User: The target is a bacterial ABM domain-containing protein, and the binder is a 125-residue nanobody.

Target sequence: MIAIFVTFNIKLANLDQFMQASYGDAEGSVGNEPGCFRFDILKDKEVATRVHFYEVYKDQAAVDAHIKYPHYLNWRAEVEDYFENDPQITFMETAEFPIYSSDDLWMQQKHHMVSKIKS

Starting nanobody: QVQLVESGGGSVQAGGSLRLSCAASGSTSKIRIMGWFRQAPGKEREGVAALSTRGGSTYYANSVKGRFTVSLDNAKNTVYLQMNSLKPEDTALYYCAADRHSLYPNLSPELYDYWGQGTQVTVSA

Backbone model:
Amino acid sequence: MIAIFVTFNIKLANLDQFMQASYGDAEGSVGNEPGCFRFDILKDKEVATRVHFYEVYKDQAAVDAHIKYPHYLNWRAEVEDYFENDPQITFMETAEFPIYSSDDLWMQQKHHMVSKIKS
Amino acid sequence: QVQLVESGGGSVQAGGSLRLSCAASGSTSKIRIMGWFRQAPGKEREGVAALSTRGGSTYYANSVKGRFTVSLDNAKNTVYLQMNSLKPEDTALYYCAADRHSLYPNLSPELYDYWGQGTQVTVSA
């Protein structure tokens, strides 16, 4: 799987708006994208206006699909002017564990989360 | 508005090299992603390579990985495509494109707002 970690520094005046828009993107990604297994919105413990995303996708095709969904495009259009500076993005792939696969755990978690979102 | 002008196309024998240039002008300060696309006769336009203008991130089609390199000269607002080990299958009209909104380099032509006129690359066996 592909993991993506994004760090945003957000203008103070726009932080609440950024958080609300980002909840919509996260919910849409996990709920409507078969290839998105995780989308966490994380607040920085030290810097109040710093927000991180931790995202997990099946493969590169799933990442490419994510940026075409309406929930992503709506988020992108709204948050363009909220950034204090350019986001920092790190792309990663899952490492295999000798005992179990993280991929299996994320697939099980996704099924549970989709059930909650659609209820 | 943004204008994109490609140059550096031409004819070369298989195994040869070419360097394409794309000069961007106009309202370029908000361009986040620049990409190269190509279209062979009778085929759909396909993504070749893209980069972030903010540094670090690149994306290559599998068919060109290890042979092509995308790079940026921010001072000149110019993106380059270095094409090495060219094959006849690389023969196409090559387009430069720009996207103001995406955070990720991508090879999805529908996400790009601005397009150049294209430059022809012909690779003979």
């Amino acid at each position: 799987m592909i993991a993506i970690f994004v760090t945003f520094n957000i203008k103070l005046a726009n932080l609440d708006q950024f958080m609300q828009a980002s909840y919509g993107d996260a919910e849409g990604s996990v709920g409507n994208e078969p290839g998105c297994f995780r989308f966490d919105i994380l607040k920085d413990k030290e810097v109040a206006t710093r927000v991180h995303f931790y995202e997990v996708y099946k493969d590169q095709a799933a990442v490419d699909a994510h940026i075409k969904y309406p929930h992503y495009l709506n988020w992108r259009a709204e948050v363009e002017d909220y950034f204090e500076n350019d986001p920092q993005i790190t792309f990663m792939e899952t490492a295999e564990f000798p005992i179990y696969s993280s991929d299996d755990l994320w697939m099980q978690q996704k099924h549970h989360m989709v059930s909650k979102i659609k209820s | 508005q943004v204008q994109l002008v490609e140059s550096g196309g031409g004819s070369v024998q298989a195994g040869g090299s070419l360097r394409l240039s794309c000069a961007a002008s106009g309202s370029t300060s908000k361009i986040r992603i620049m990409g190269w696309f190509r279209q062979a006769p009778g085929k759909e336009r396909e993504g070749v390579a893209a980069l972030s203008t903010r540094g670090g991130s690149t994306y290559y089609a599998n068919s060109v990985k290890g042979r092509f390199t995308v790079s940026l000269d921010n001072a000149k607002n110019t993106v380059y495509l270095q094409m090495n080990s060219l094959k006849p299958e690389d023969t196409a009209l090559y387009y430069c494109a720009a996207d103001r909104h995406s955070l990720y380099p991508n090879l999805s032509p529908e996400l790009y707002d601005y397009w150049g006129q294209g430059t022809q690359v012909t690779v003979s066996a």

Where does the nanobody sit?

Expert: The site spans helices, strands and a loop. It combines hydrophobic target residues, including I67, W75, I89 and F91, with charged ones such as D64, K68, R76, E80 and D86. All structures and binding effects here come from computation rather than measurement. Numbering runs sequentially along each chain, without an antibody scheme.

The nanobody's CDR3 loop covers the hydrophobic patch, while CDR1 and CDR2 meet the acidic residues. Each round is compared with the baseline, meaning the best design so far.

User: Is the nanobody with N106F predicted to bind less or more avidly than the starting baseline?

Expert: Less avidly, by prediction. N106 in CDR3 rests against the target's I67, and with phenylalanine there is no reliable model of the complex. A ring might seem suited to an isoleucine neighbour, but it may be too bulky here. N106 stays.

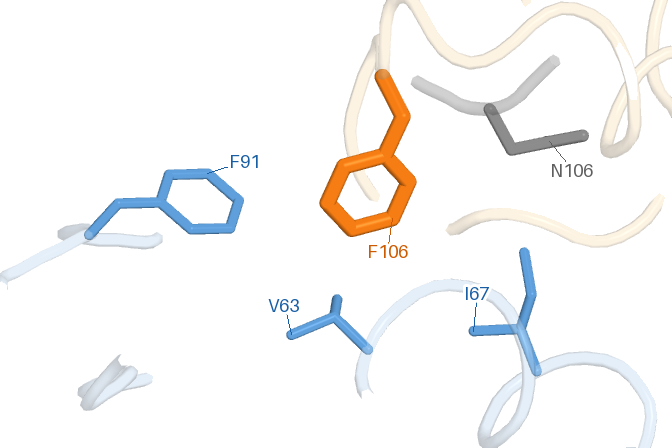
N106F is shown near target V63, I67 and F91, with the old side chain gray, the new one orange and target residues blue. Throughout, dashed lines are the polar contacts of just the one model drawn; the text goes by what most predictions agree on, which may be fewer bonds.

User: Rank R54Y plus Y104S against the baseline: which is expected to bind more strongly?

Expert: The baseline is expected to, so it stands. R54 in CDR2 forms a salt bridge with target D86, while Y104 in CDR3 hydrogen-bonds to target E55 and lies against I67, I89 and F91. The variant cannot be placed with confidence. Losing either the charge or the large ring could be responsible.

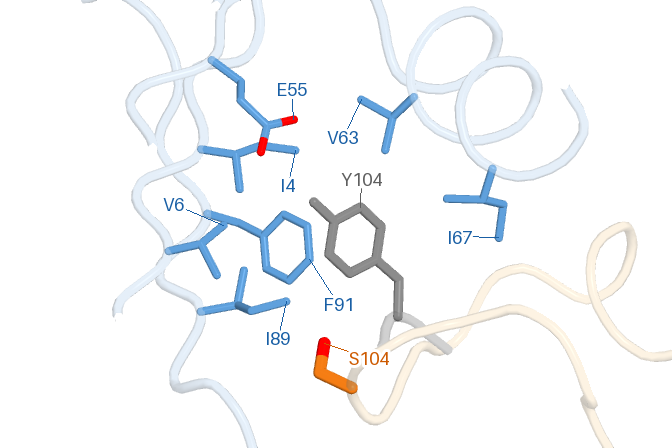
Y104S is shown with target I4, V6, E55, V63, I67, I89 and F91.

User: True or false: H101K with Y104H changes predicted binding very little.

Expert: False; predicted binding deteriorates, and the pair is dropped. H101 in CDR3 only grazes target R76, whereas Y104 sits in the hydrophobic patch. The smaller, more polar histidine may suit that patch poorly, but with paired replacements and no dependable structure, the cause is uncertain.

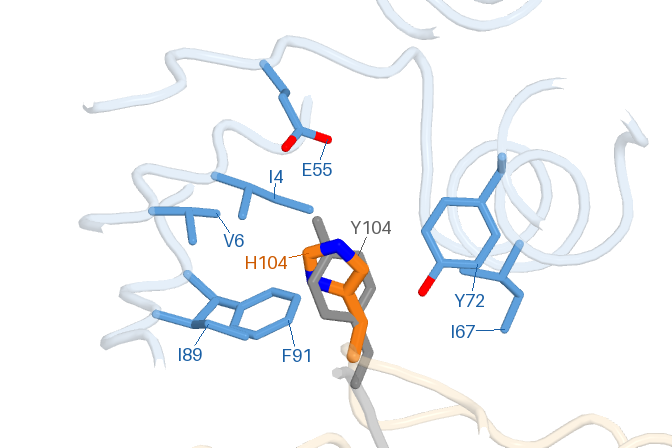
Y104H is shown with target residues including E55, I67, Y72, I89 and F91.

User: Does S102T with Y104F show enhanced predicted affinity over the baseline?

Expert: Yes, predicted affinity is enhanced. In CDR3, S102 hardly reaches target Y72 and R76, while T102 settles against I67 and Y72. F104 gives up the hydrogen bond to target E55, keeps I67, I89 and F91, and adds I4 and V63.

Adding a methyl group and removing a hydroxyl both plausibly suit this nonpolar surface, though their contributions cannot be separated. Both replacements enter the baseline.

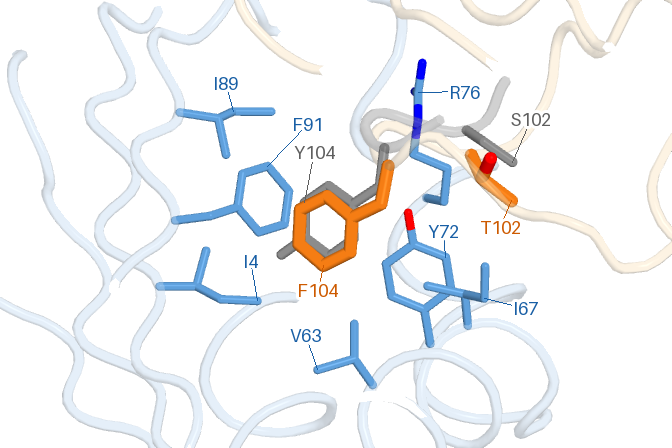
Y104F and S102T are shown with target I4, V63, I67, Y72, R76, I89 and F91.

User: True or false: S108G would cost the nanobody some of its modelled binding.

Expert: True, and the modelled loss is large. S108 in CDR3 hydrogen-bonds to target K68. Glycine removes the hydroxyl and makes the backbone more flexible, either of which might explain why no convincing complex emerges. S108 stays.

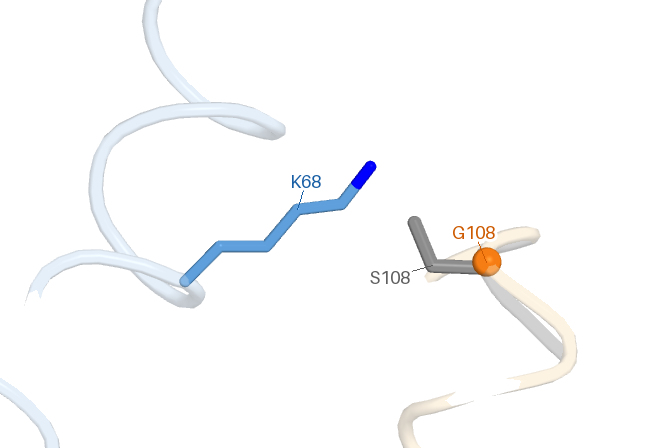
S108G is shown beside target K68, with the variant laid onto the earlier design's pose.

User: Is F104V predicted to bind less or more avidly than the baseline?

Expert: Far less avidly, in the prediction. The nanobody's F104 reaches target I4, V63, I67, I89 and F91, while the valine variant has no trustworthy placement. Valine is hydrophobic but short, so this patch probably also needs the reach or flat shape of a ring. F104 is kept.

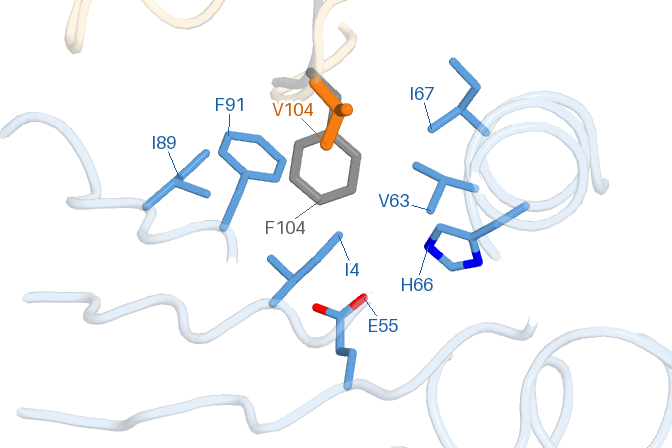
F104V is shown with target I4, E55, V63, H66, I67, I89 and F91.

User: Rank R32N plus Y59H against the baseline: which comes out stronger?

Expert: The baseline is predicted to bind much more strongly, and it remains. R32 in CDR1 forms salt bridges with target E80 and D86, although it lies near the similarly charged R76. Y59 in CDR2 leans on target Q60 and D64, hydrogen-bonding to the latter. The variant's position is unresolved, and either the lost charge or the shorter ring side chain could matter.

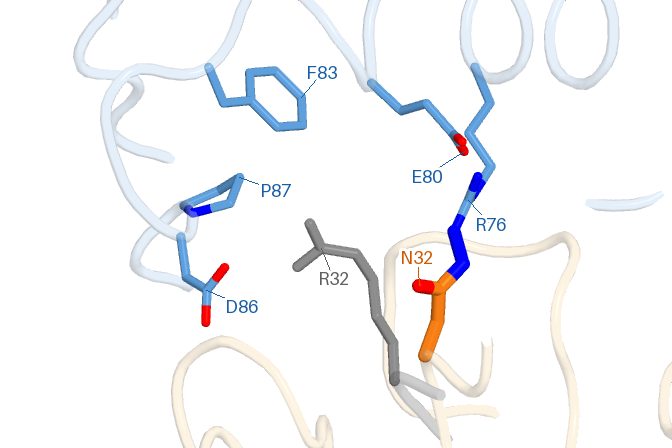
R32N is shown with target R76, E80, F83, D86 and P87.

User: True or false: S108I makes little difference to computed binding.

Expert: False; computed binding deteriorates sharply, so serine stays. Isoleucine's side chain cannot reproduce the hydrogen bond from the nanobody's S108 to target K68, and no clear binding arrangement appears. Since both glycine and isoleucine fare badly, the missing hydroxyl is a plausible common cause.

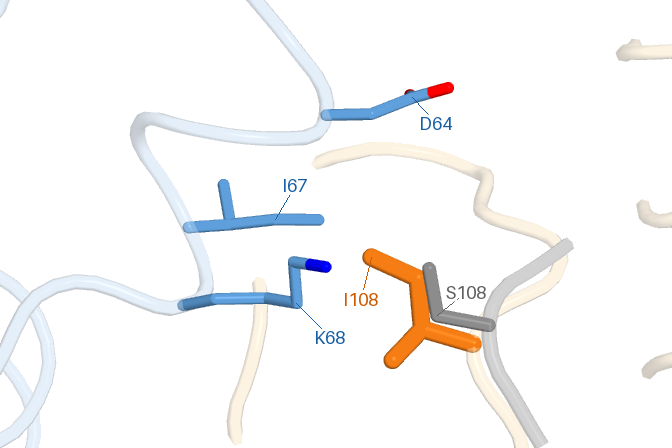
S108I is shown with target D64, I67 and K68.

User: Does S108A show enhanced predicted affinity over the baseline?

Expert: No, predicted affinity is greatly diminished, again without a reliable complex. Alanine is essentially serine minus its hydroxyl, with neither glycine's flexibility nor isoleucine's bulk. That strengthens the inference that the hydroxyl matters, probably through its bond to target K68. The baseline keeps S108.

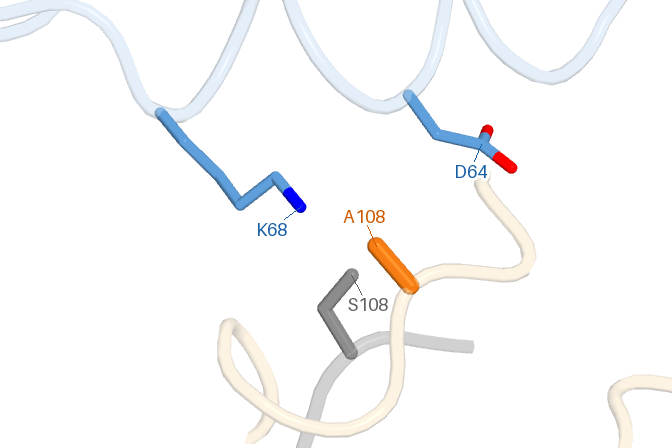
S108A is shown with target D64 and K68.

User: True or false: L103Y with F104L would cost some predicted binding.

Expert: True, much of the predicted binding is lost, and neither is kept. L103 in CDR3 nestles against target W75 and R76, with a backbone hydrogen bond to Y72, while the nanobody's F104 fills the adjoining patch. The variant's contacts cannot be read with confidence. A larger residue at 103, the missing ring at 104, or both may spoil the fit.

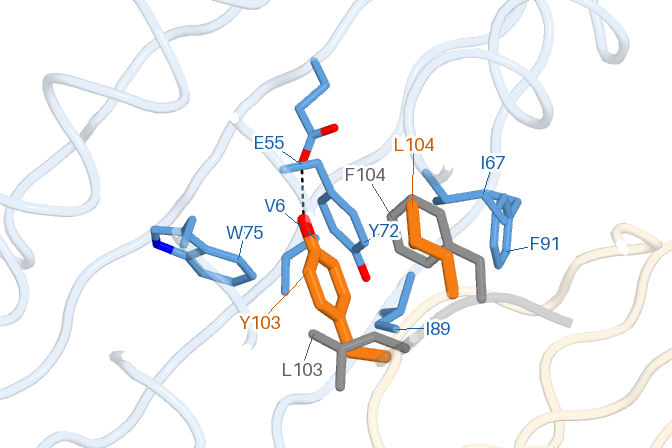
L103Y and F104L are shown with target residues including I67, Y72, W75, I89 and F91.

User: Would R32L with L111P be expected to bind less or more avidly than the baseline?

Expert: It is expected to bind far less avidly, so the baseline holds. Leucine cannot form the salt bridges that R32 makes to target E80 and D86. L111 in CDR3 lies against target I67 and K68, and proline could disturb both that packing and the loop's backbone. No dependable structure is available to tell these explanations apart.

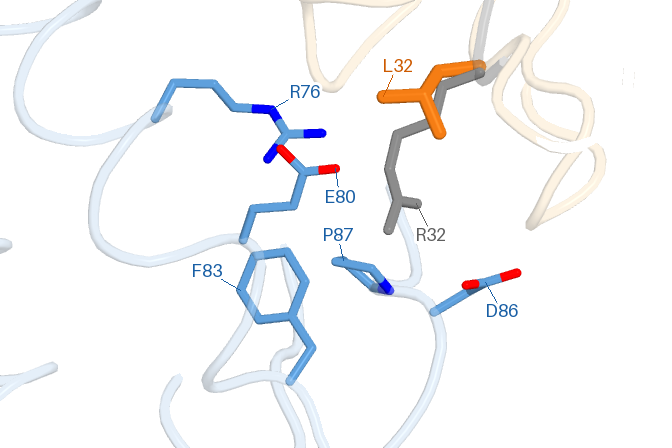
R32L is shown with target R76, E80, F83, D86 and P87.

User: Rank T102V against the baseline: which has stronger modelled binding?

Expert: The baseline, by a wide modelled margin. The nanobody's T102 contacts target I67 and Y72, while the valine variant finds no well-defined placement. Valine has nearly the same shape, with a methyl replacing the hydroxyl, so polarity seems to matter, though the contacts do not show why. T102 stays.

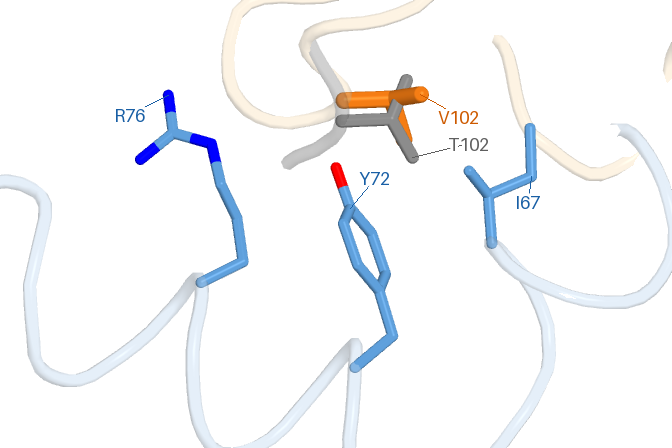
T102V is shown with target I67, Y72 and R76.

User: True or false: R54K with H101K changes predicted binding very little.

Expert: False; predicted binding improves, and both join the baseline. The nanobody's K54 preserves arginine's packing and salt bridge with target D86. Its H101, which in the outgoing baseline has a backbone hydrogen bond to target R76, becomes a lysine resting on target L73.

Lysine's long carbon chain may suit that leucine, but either replacement could supply the gain. H101K also appears in the earlier loss with Y104H, which hints that the trouble there lies at 104.

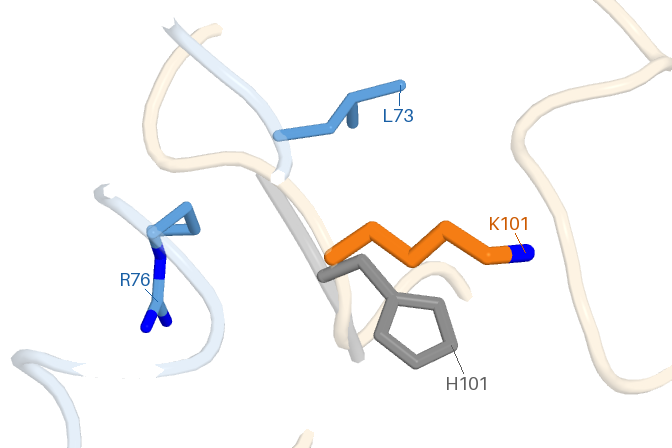
H101K is shown with target L73 and R76.

User: Does R100K with F104L show enhanced computed affinity?

Expert: No, computed affinity is greatly diminished, and both are discarded. R100 in CDR3 merely brushes target R76, while K100 gains a backbone hydrogen bond to it. L104 retains target I67, I89 and F91 but loses I4 and V63. Incomplete filling of the patch would agree with the F104V result, although R100K may contribute too.

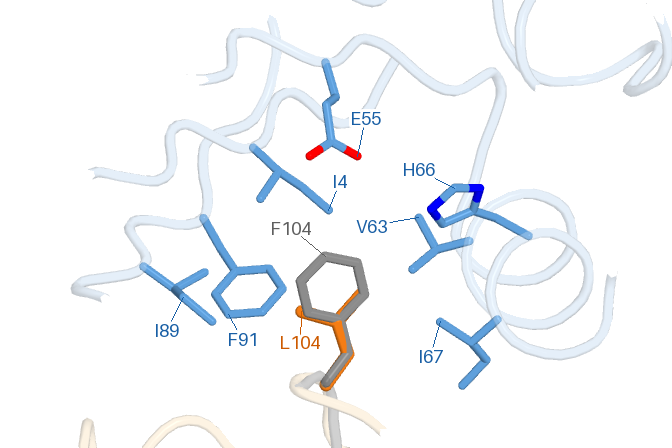
F104L is shown with target I4, E55, V63, H66, I67, I89 and F91.

User: True or false: S57N would cost the nanobody some predicted binding.

Expert: False; it is predicted to gain binding, and N57 is carried forward. This CDR2 position touches target F91 both before and after. The larger amide may fit the ring more closely, but the unchanged partner leaves the gain unexplained.

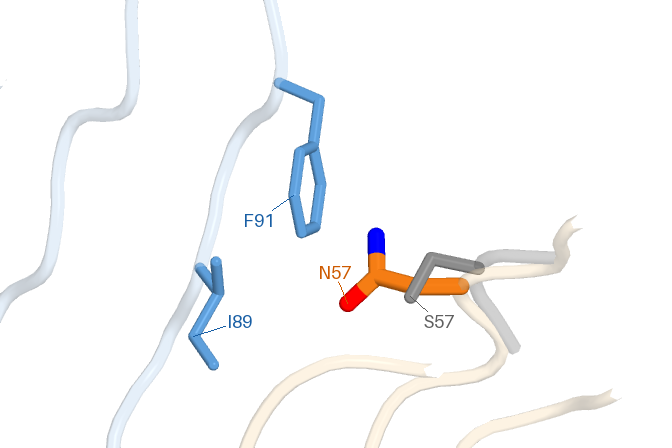
S57N is shown with target I89 and F91.

User: Is R32Y predicted to bind less or more avidly than the baseline?

Expert: More avidly, by prediction, so Y32 enters the baseline. R32's salt bridges to target E80 and D86 disappear, but so does its like-charge approach to R76. Y32 lies against target R76, D86 and P87 and hydrogen-bonds to D86. Meanwhile, the nanobody's K30 and R100 gain salt bridges with target E80.

A likely reading is that the neutral ring eases repulsion and adds packing, while other residues take over the charge pairing.

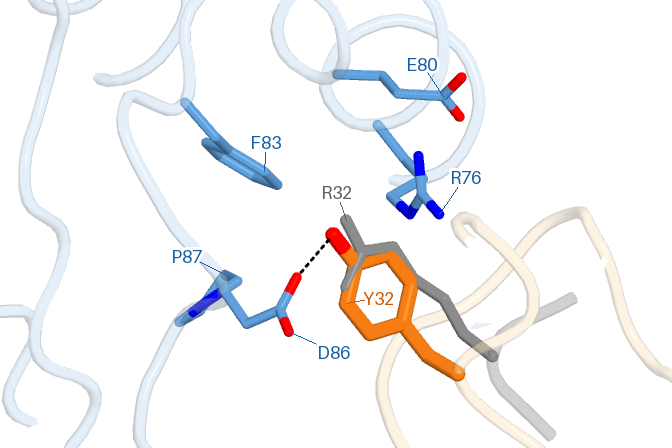
R32Y is shown with target R76, E80, F83, D86 and P87.

User: Rank L103W against the baseline: which is expected to bind more strongly?

Expert: The baseline is expected to be far stronger, so L103 stays. Tryptophan keeps target W75 and R76 and also reaches F8, F83, P87 and I89, but the backbone hydrogen bond to target Y72 goes. Elsewhere, the nanobody's K30 loses its packing against target E80 and its salt bridge to D81, and its R100 loses the bridge to E80.

The bulky ring may gain local contact by shifting the surrounding interface out of place.

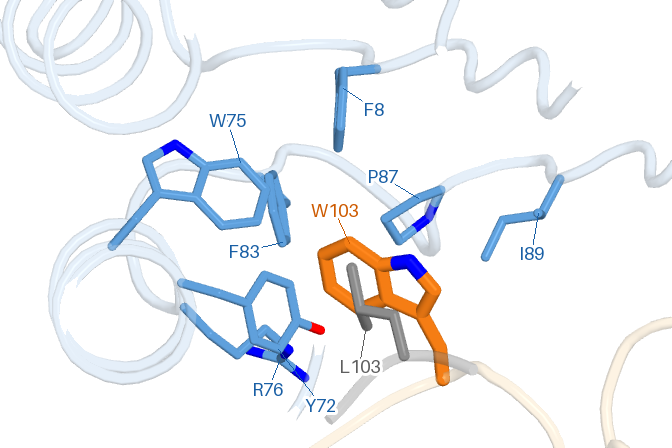
L103W is shown with target F8, Y72, W75, R76, F83, P87 and I89.

User: True or false: Y32F with Y59L changes modelled binding very little.

Expert: False; modelled binding deteriorates, and neither is adopted. The nanobody's F32 still touches target D86 and P87 but loses the R76 contact and the hydrogen bond to D86. Its L59 keeps target Q60 but loses both packing and hydrogen bonding with D64. Each replacement removes a hydroxyl facing an aspartate, so either or both could account for the decline.

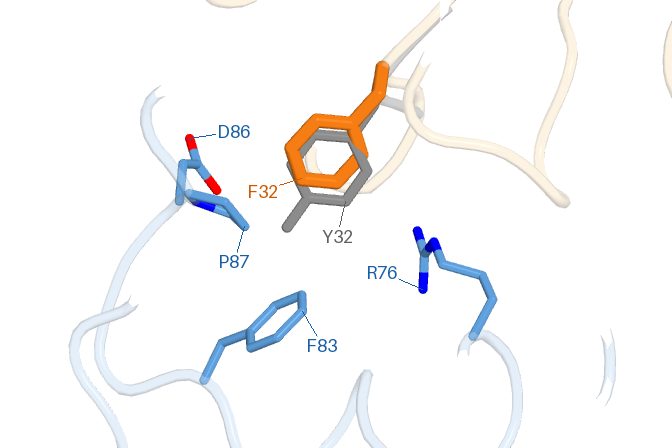
Y32F is shown with target R76, F83, D86 and P87.

User: Which design comes out best overall?

Expert: The one carrying R32Y, R54K, S57N, H101K, S102T and Y104F. It is predicted to bind far better than the starting nanobody, and its interface is modelled with confidence.

Final sequence: QVQLVESGGGSVQAGGSLRLSCAASGSTSKIYIMGWFRQAPGKEREGVAALSTKGGNTYYANSVKGRFTVSLDNAKNTVYLQMNSLKPEDTALYYCAADRKTLFPNLSPELYDYWGQGTQVTVSA

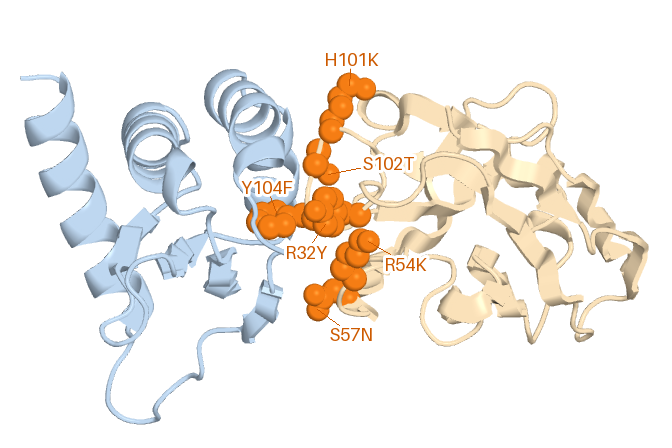
The whole final complex is shown with the target pale blue, the binder pale orange and side chains that differ from the start as orange spheres.

User: What does this target want from a binder?

Expert: The predictions favor a closely fitted hydrophobic centre from CDR3. Binder position 104 suits phenylalanine, which spans target I4, V63, I67, I89 and F91. Beside it, 103 suits leucine against target W75 and R76, and 102 suits threonine against target I67 and Y72. The binder's N106 and L111 also cover target I67, while its S108 and E110 give target K68 a hydrogen bond and a salt bridge.

Around that centre, they favor positive charges and hydrogen-bond donors facing the acids. Binder K30 pairs with target E80 and D81, R100 with E80, and K54 with D86. Binder tyrosines at 32 and 59 bond to target D86 and D64, with Y32 staying neutral beside target R76. Asparagine is preferred to serine at binder position 57, next to target F91.

The predictions argue against smaller side chains at binder position 104, bulky rings at 103 or 106, and removing the hydroxyl at 102 or 108. They favor added packing that leaves the surrounding polar network supported.